The target is peptide methionine sulfoxide reductase MsrB.

Target sequence: MAYNKEEKIKSLNRMQYEVTQNNGTEPPFQNEYWDHKEEGLYVDIVSGKPLFTSKDKFDSQCGWPSFTKPIEEEVEEKLDTSHGMIRTEVRSRTADSHLGHVFNDGPGPNGLRYCINSAALRFVPKHKLKEEGYESYLHLFNK

Starting minibinder: DRFERDMRRLREYFEELKERYPEQFGRIDVRSMSDRRLLRILESAYDYFSELFEKFGFGRTLRRALRDYRRRR

Modelled complex:
């Protein structure tokens, strides 16, 4: 898949642009993946780089897709003191997309909840991974 | 109880937010929502609330409620 950041950004809809480029937050319970349960991969809407797998997704009941951990390499954390509250922002490395925030109230052994805007993600179902060039990630879904 | 009062105030902020953004938030039943779920949503959507309510102490109220909730766990 050919990647041109400027062309991809031009193709984003308003919410995708506001989230990834302007650090926006989409409304809870009105976003594409908050209750999505299909098996597959969540990739950066801008770069196409894998960010999360459905295997790490859980129902936080808060209205956004939530994950216990990222696929490493591509997700970065950054201190966020905007609006008078300290939070840890999560961004993608390749596209520098704003993704959301990570909190310490997660259910797994690391205690983390990555609360991610659906508008920063594109879902690739497991059965389409090979077709879309993500065959090397099929191993994440064994067992 | 301070935690109970703070949670009641936070729910009131949410109801006021629903008046400002009815399409985005109007269908959310805050009154039936657990304290845990409410606190998670308020942290995640903090930008919406702080823009409207920081001058009325929203951030201080939320931080205090989060601290009190964590102690009770």
């Amino acid at each position: 898949m050919a990647y041109n950041k400027e062309e991809k950004i031009k193709s984003l809809n308003r919410m995708q642009y506001e989230v990834t480029q302007n650090n926006g937050t989409e409304p809870p319970f009105q976003n594409e993946y908050w209750d999505h349960k299909e098996e597959g991969l969540y990739v950066d809407i801008v770069s196409g780089k894998p960010l999360f797998t459905s295997k790490d997704k859980f129902d936080s009941q808060c209205g956004w897709p939530s994950f216990t951990k990222p696929i490493e390499e591509e997700v970065e954390e950054k201190l966020d003191t905007s609006h008078g509250m300290i939070r840890t922002e999560v961004r993608s490395r390749t596209a520098d997309s704003h993704l959301g925030h990570v909190f310490n109230d997660g259910p797994g052994p690391n205690g983390l909840r990555y609360c991610i805007n659906s508008a920063a993600l594109r879902f690739v179902p497991k059965h389409k991974l090979k077709e879309e060039g993500y065959e090397s990630y099929l191993h994440l879904f064994n067992k | 109880d301070r935690f109970e009062r703070d949670m009641r105030r936070l729910r009131e902020y949410f109801e006021e937010l629903k008046e400002r953004y009815p399409e985005q938030f109007g269908r959310i039943d805050v009154r039936s929502m657990s304290d845990r779920r409410l606190l998670r949503i308020l942290e995640s959507a903090y930008d919406y609330f702080s823009e409207l309510f920081e001058k009325f102490g929203f951030g201080r109220t939320l931080r205090r409620a989060l601290r009190d909730y964590r102690r009770r766990r």

Every structure and binding effect here is computed rather than measured.

## Arg27 in the loop

What does Arg27→Lys do in the binder's loop? Predicted binding is about the same. Neither side chain keeps a steady hold on the target, and the starting sequence remains the reference, the running best on which each design is built.

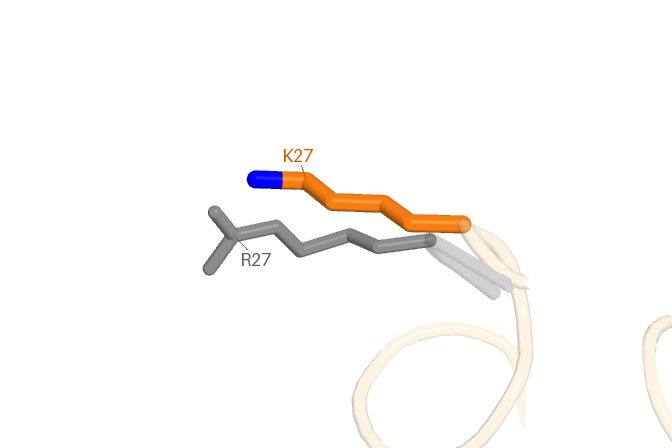
Arg27→Lys, with the old side chain gray and the new one orange; target residues, blue elsewhere, are too distant to appear. The close-ups each come from a single predicted structure, whose polar contacts are dashed; a bond that most other predictions lack is treated as absent in the text.

## Threonine at 41

How does Ile41→Thr fare in helix 2? It comes out behind in the prediction. Isoleucine rests against the target's Phe29, Cys62 and Trp64, while the smaller, more polar threonine keeps only Cys62. That lost packing may matter in this setting, though contacts also shift elsewhere.

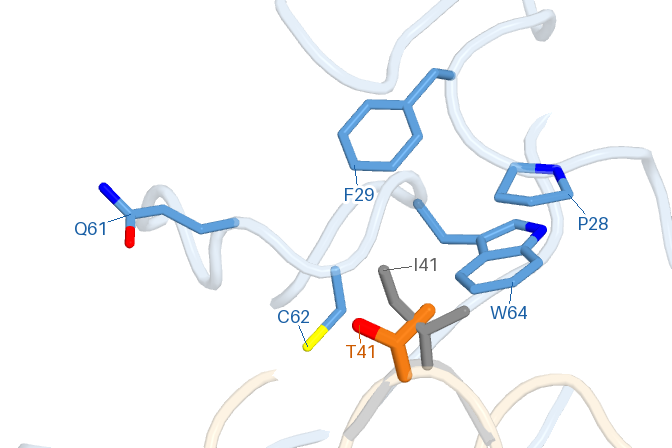
Ile41→Thr beside target Phe29, Cys62 and Trp64.

## Glutamine at 70

Does Arg70→Gln in helix 3 make a difference? The modelled interaction gets stronger, and this design becomes the reference. Arginine had no stable partner, whereas glutamine hydrogen-bonds to the backbone of target Ile86, in a strand. Binder Arg63 and Leu66 also settle against target Met85, which may contribute.

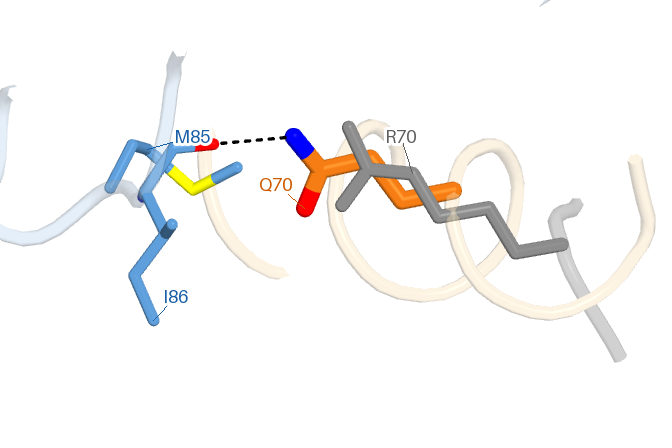
Arg70→Gln near target Met85 and Ile86, with the old binder laid onto the new pose.

## Positions 28, 41, 46 and 47

What happens with Ile28→Tyr, Ile41→Trp, Tyr46→Leu and Asp47→Leu together? The design falls far behind in the prediction. It cannot be placed reliably on the target, so its contacts are unknown. Larger rings may crowd target Phe29, and leucine cannot reproduce binder Asp47's salt bridge to target Arg87, but no single replacement can be blamed.

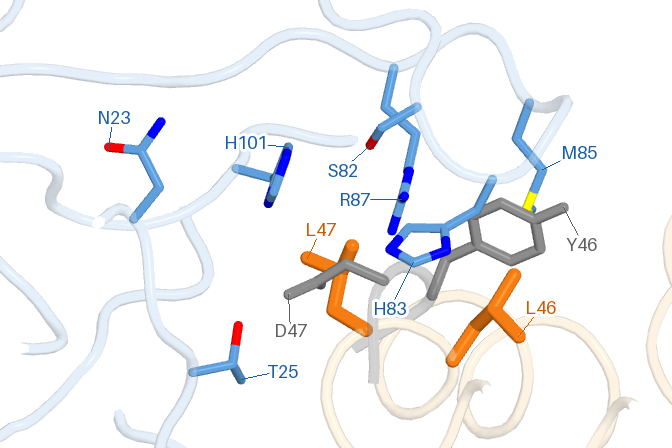
Asp47→Leu and Tyr46→Leu near target Thr25, His83, Met85 and Arg87.

## Lysine alongside Gln70

Does Arg27→Lys matter with Gln70 in place? The prediction hardly moves. The loop keeps its positive charge, and neither residue finds a lasting partner on the target.

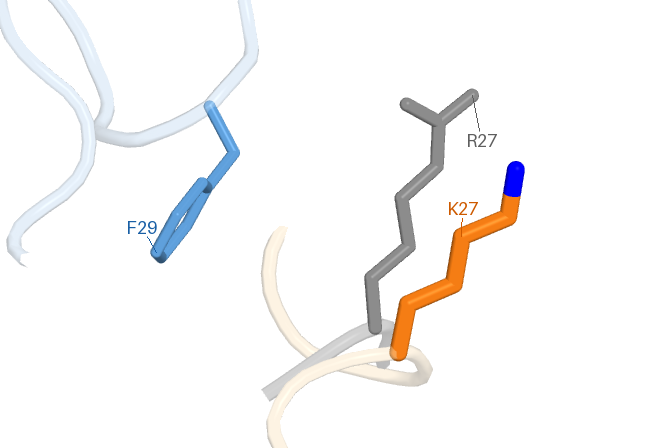
Arg27→Lys near target Phe29.

## Leucine at 50

What about Ser50→Leu in helix 2? This replacement is expected to help and joins Gln70 in the reference. Serine only grazes target His83, while leucine packs against it, plausibly because a larger nonpolar side chain covers the ring better. Binder Tyr48 also gains contact with target Thr25 and Pro27.

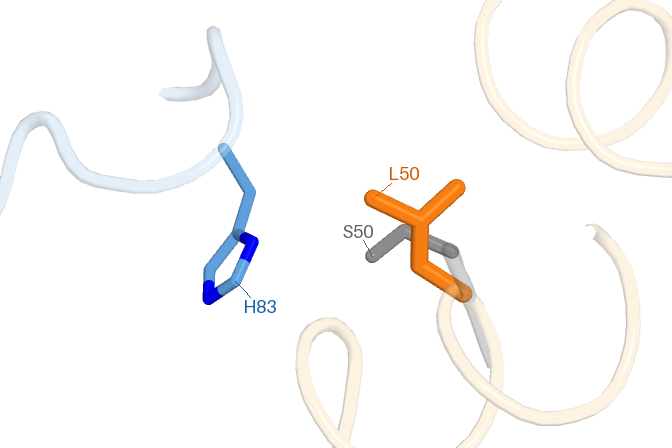
Ser50→Leu beside target His83.

## Positions 23, 50, 69 and 70

How do Glu23→Asp, Leu50→Arg, Tyr69→Trp and Gln70→Gly combine? The modelled interaction gets much weaker. Arg50 still meets target His83 and adds a hydrogen bond, but Asp23 loses the backbone bond to target Gln30, and Gly70 lets go of target Met85 and Ile86. Trp69 finds no steady partner. The losses may add up, though their shares are unknown.

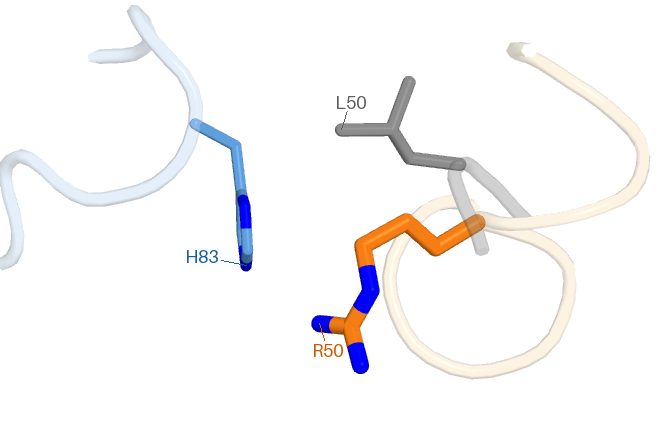
Leu50→Arg beside target His83.

## Lysine alongside Leu50

What does Arg27→Lys do now that the reference carries Leu50? The two designs are roughly level in the prediction, and position 27 engages the target in neither.

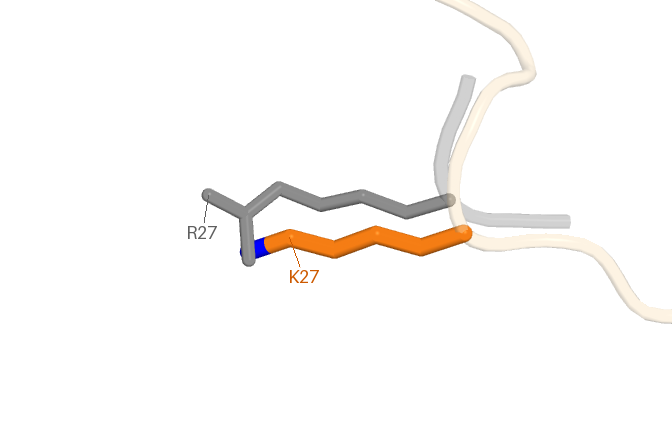
Arg27→Lys, with no target residue close enough to draw.

## Methionine at 41

How does Ile41→Met compare? Predicted binding is essentially unchanged, so isoleucine stays. Both hydrophobic side chains lie against target Cys62 and Trp64, suggesting that this spot accepts more than one shape.

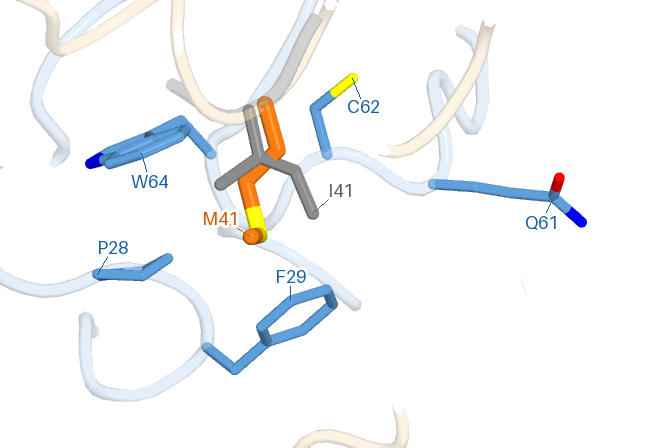
Ile41→Met beside target Cys62 and Trp64.

## Positions 28, 46, 48 and 50

What follows from Ile28→Leu, Tyr46→Val, Tyr48→Ala and Leu50→Val? Together they are expected to hurt badly. Leu28 and Val50 retain their partners, but Val46 lacks tyrosine's hydrogen bond to the backbone of target His83, and Ala48 no longer reaches target Thr25 and Pro27. Removing both aromatic rings is a plausible cause that this design does not isolate.

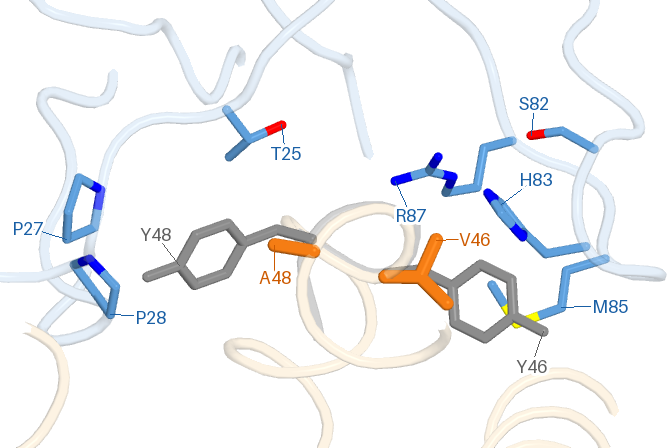
Tyr46→Val and Tyr48→Ala near target Thr25, Pro27, His83 and Met85.

## Positions 23, 40, 47 and 69

Where do Glu23→Asp, Arg40→Glu, Asp47→Glu and Tyr69→Arg leave the binder? It lands far behind in the prediction. Arg40 formed a salt bridge with target Asp105, and Glu40 puts a like charge there instead. Glu47 preserves the bridge to target Arg87, while Asp23 and Arg69 make little or no contact. Repulsion probably contributes, alongside the other changes.

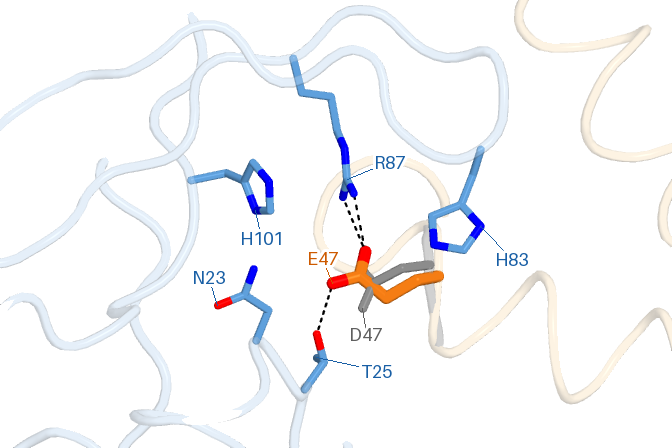
Asp47→Glu near target Thr25, His83 and Arg87.

## Glutamine at 37

Does Arg37→Gln in helix 2 shift the balance? The modelled interaction holds about steady, and arginine stays. Glutamine gives up packing against target Gln61 but hydrogen-bonds to the backbone of both Gln61 and Ser60, so a neutral donor appears sufficient.

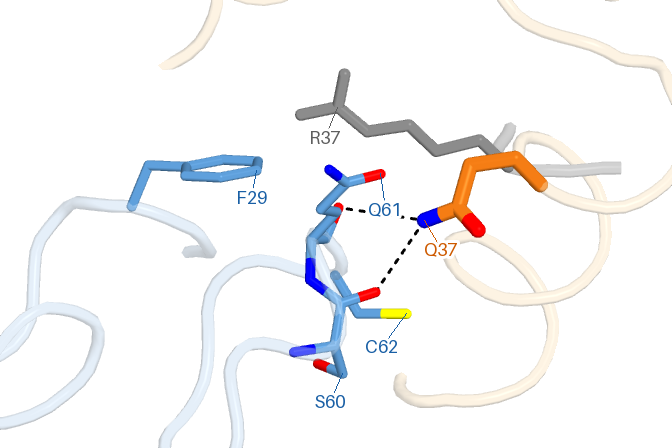
Arg37→Gln beside target Ser60 and Gln61.

## Leucine at 23

How does the loop take Glu23→Leu? Predicted binding is much the same, leaving the reference as it is. The hydrogen bond to target Gln30 comes from the binder's backbone, which likely explains why it survives such a different side chain.

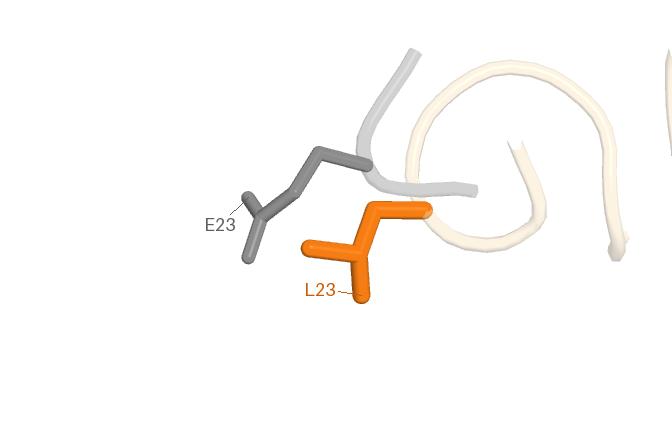
Glu23→Leu, with no target residue close enough to draw.

## Tyrosine at 40

What does Arg40→Tyr do alone? It is expected to hurt a great deal. Tyrosine leans against target Asp105 and Arg113 but loses arginine's salt bridge and hydrogen bond to Asp105, along with its contact with target Cys62. A long, positive side chain seems valuable here, despite the target's nearby Arg113.

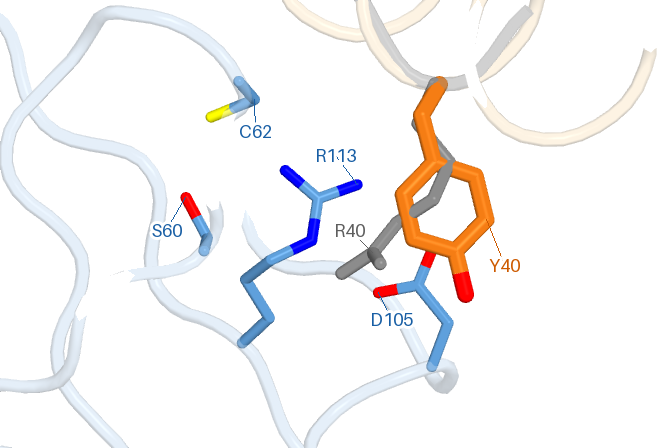
Arg40→Tyr among target Cys62, Asp105 and Arg113.

## Isoleucine at 46

And Tyr46→Ile by itself? The modelled interaction gets weaker. Isoleucine still touches target His83 and Met85, but loses target Arg87 and the hydrogen bond to the His83 backbone. Tyrosine's reach and hydroxyl probably supply what a shorter hydrocarbon cannot.

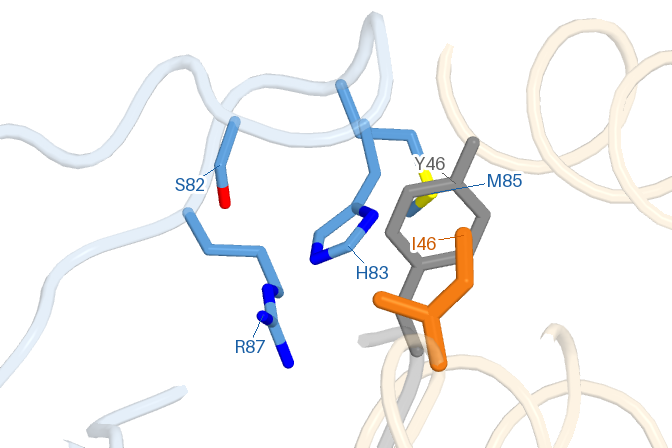
Tyr46→Ile beside target His83, Met85 and Arg87.

## Positions 13, 41, 45 and 48

What comes of Tyr13→Glu, Ile41→Thr, Ala45→Gly and Tyr48→Phe? The design comes out ahead in the prediction, and all four enter the reference. Phe48 keeps target Thr25 and Pro27 and adds Pro28, and proline rings are good partners for an aromatic face. Thr41 and Gly45 only brush target Trp64, where their predecessors packed, and position 13 in helix 1 has no steady contact before or after. Thr41 was unfavorable alone, and the contacts do not settle why the combination gains.

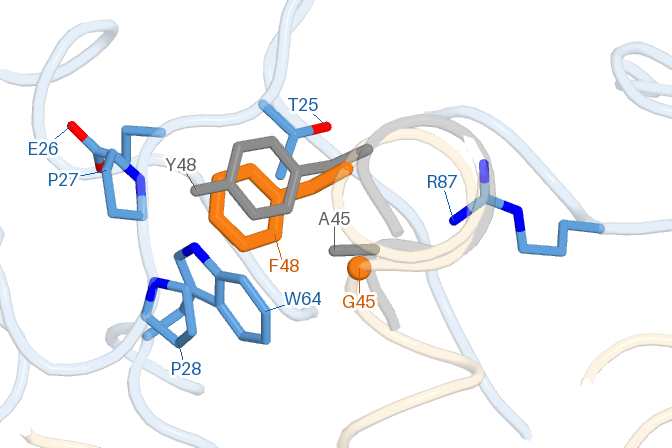
Tyr48→Phe and Ala45→Gly near target Thr25, Pro27, Pro28 and Trp64.

## Positions 44, 45, 48 and 66

How do Ser44→Glu, Gly45→Ala, Phe48→Tyr and Leu66→Ala fare? The modelled interaction weakens sharply. Ser44 nestled against target Trp64 and Phe103 and hydrogen-bonded to target Arg113. Glu44 gains a salt bridge to target Arg87 and reaches target His101 and Cys115, but burying a larger, charged group may be costly. Ala66 loses target Met85, Ala45 makes little contact, and Tyr48 keeps the target's prolines. The individual effects cannot be separated.

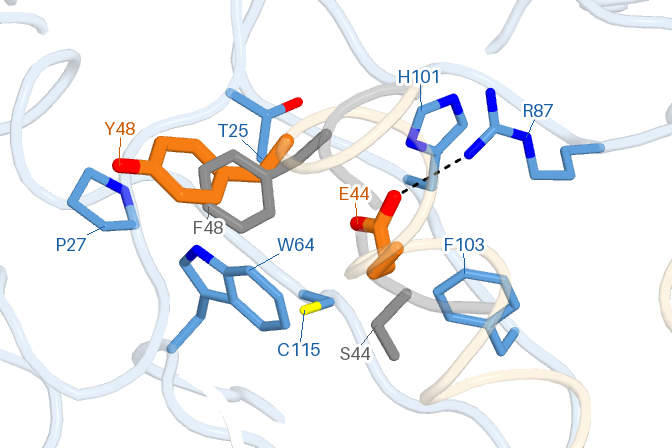
Ser44→Glu and Phe48→Tyr near target Pro27, Trp64, Arg87, His101 and Phe103.

## Leucine at 41

What is the effect of Thr41→Leu? It roughly ties in the prediction, so threonine stays. Leucine packs against target Pro28, Cys62 and Trp64, whereas threonine only skims the surface. The added contact brings no evident benefit in this setting.

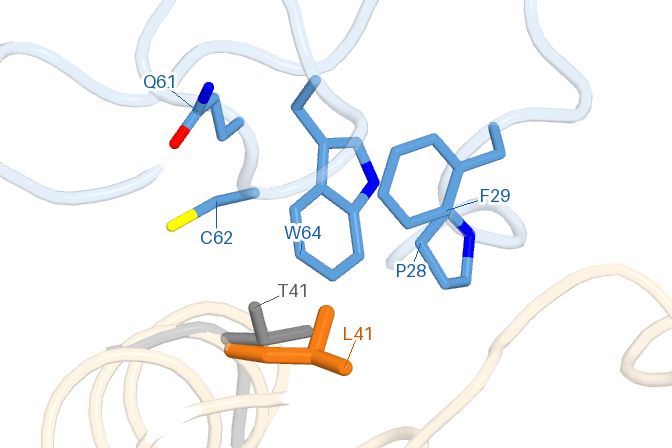
Thr41→Leu beside target Pro28, Cys62 and Trp64.

## Lysine alongside Phe48

Does Arg27→Lys register in the current reference? Predicted binding stays about the same, and arginine is kept. Position 27 now touches target Gln30, but either long, positive side chain makes that contact.

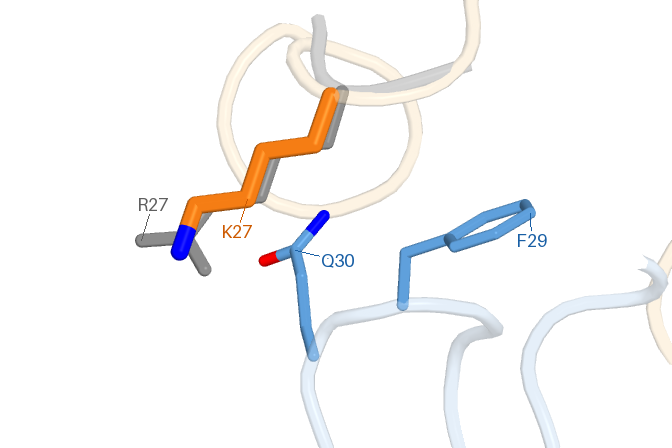
Arg27→Lys near target Phe29 and Gln30.

## What MsrB wants from a binder

The best design carries Tyr13→Glu, Ile41→Thr, Ala45→Gly, Tyr48→Phe, Ser50→Leu and Arg70→Gln. It comes out far ahead of the start in the prediction, with a confidently modelled interface.

Its sequence: DRFERDMRRLREEFEELKERYPEQFGRIDVRSMSDRRLLRTLESGYDFFLELFEKFGFGRTLRRALRDYQRRR

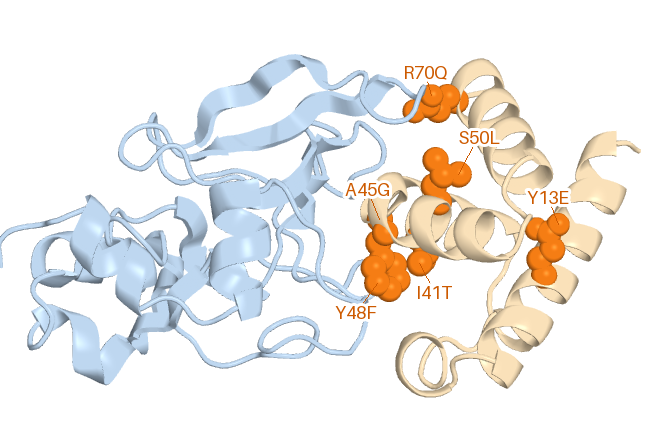
The final complex, with the target pale blue, the binder pale orange and side chains that differ from the start as orange spheres.

The predictions favor an interface carried by helix 2 and supported by helix 3. Single replacements give the clearest guidance: positive Arg40 facing target Asp105, Tyr46 donating a hydrogen bond to the backbone of target His83, hydrophobic Leu50 against that histidine, and Gln70 bonding to the backbone of target Ile86.

With less certainty, since the evidence comes from combined replacements, they favor small, polar Ser44 by target Trp64, an acid at binder position 47 for target Arg87, an aromatic ring at 48 against the target's prolines, and Leu66 on target Met85. Binder positions 23, 27 and 37 tolerate the single replacements tried, while the preference at 41 seems to depend on its surroundings.

The changes to avoid, by these predictions, are removing the positive charge at 40, trading Tyr46 for an aliphatic residue and, more tentatively, putting a large acid at 44 or stripping back the side chains at 48, 66 and 70.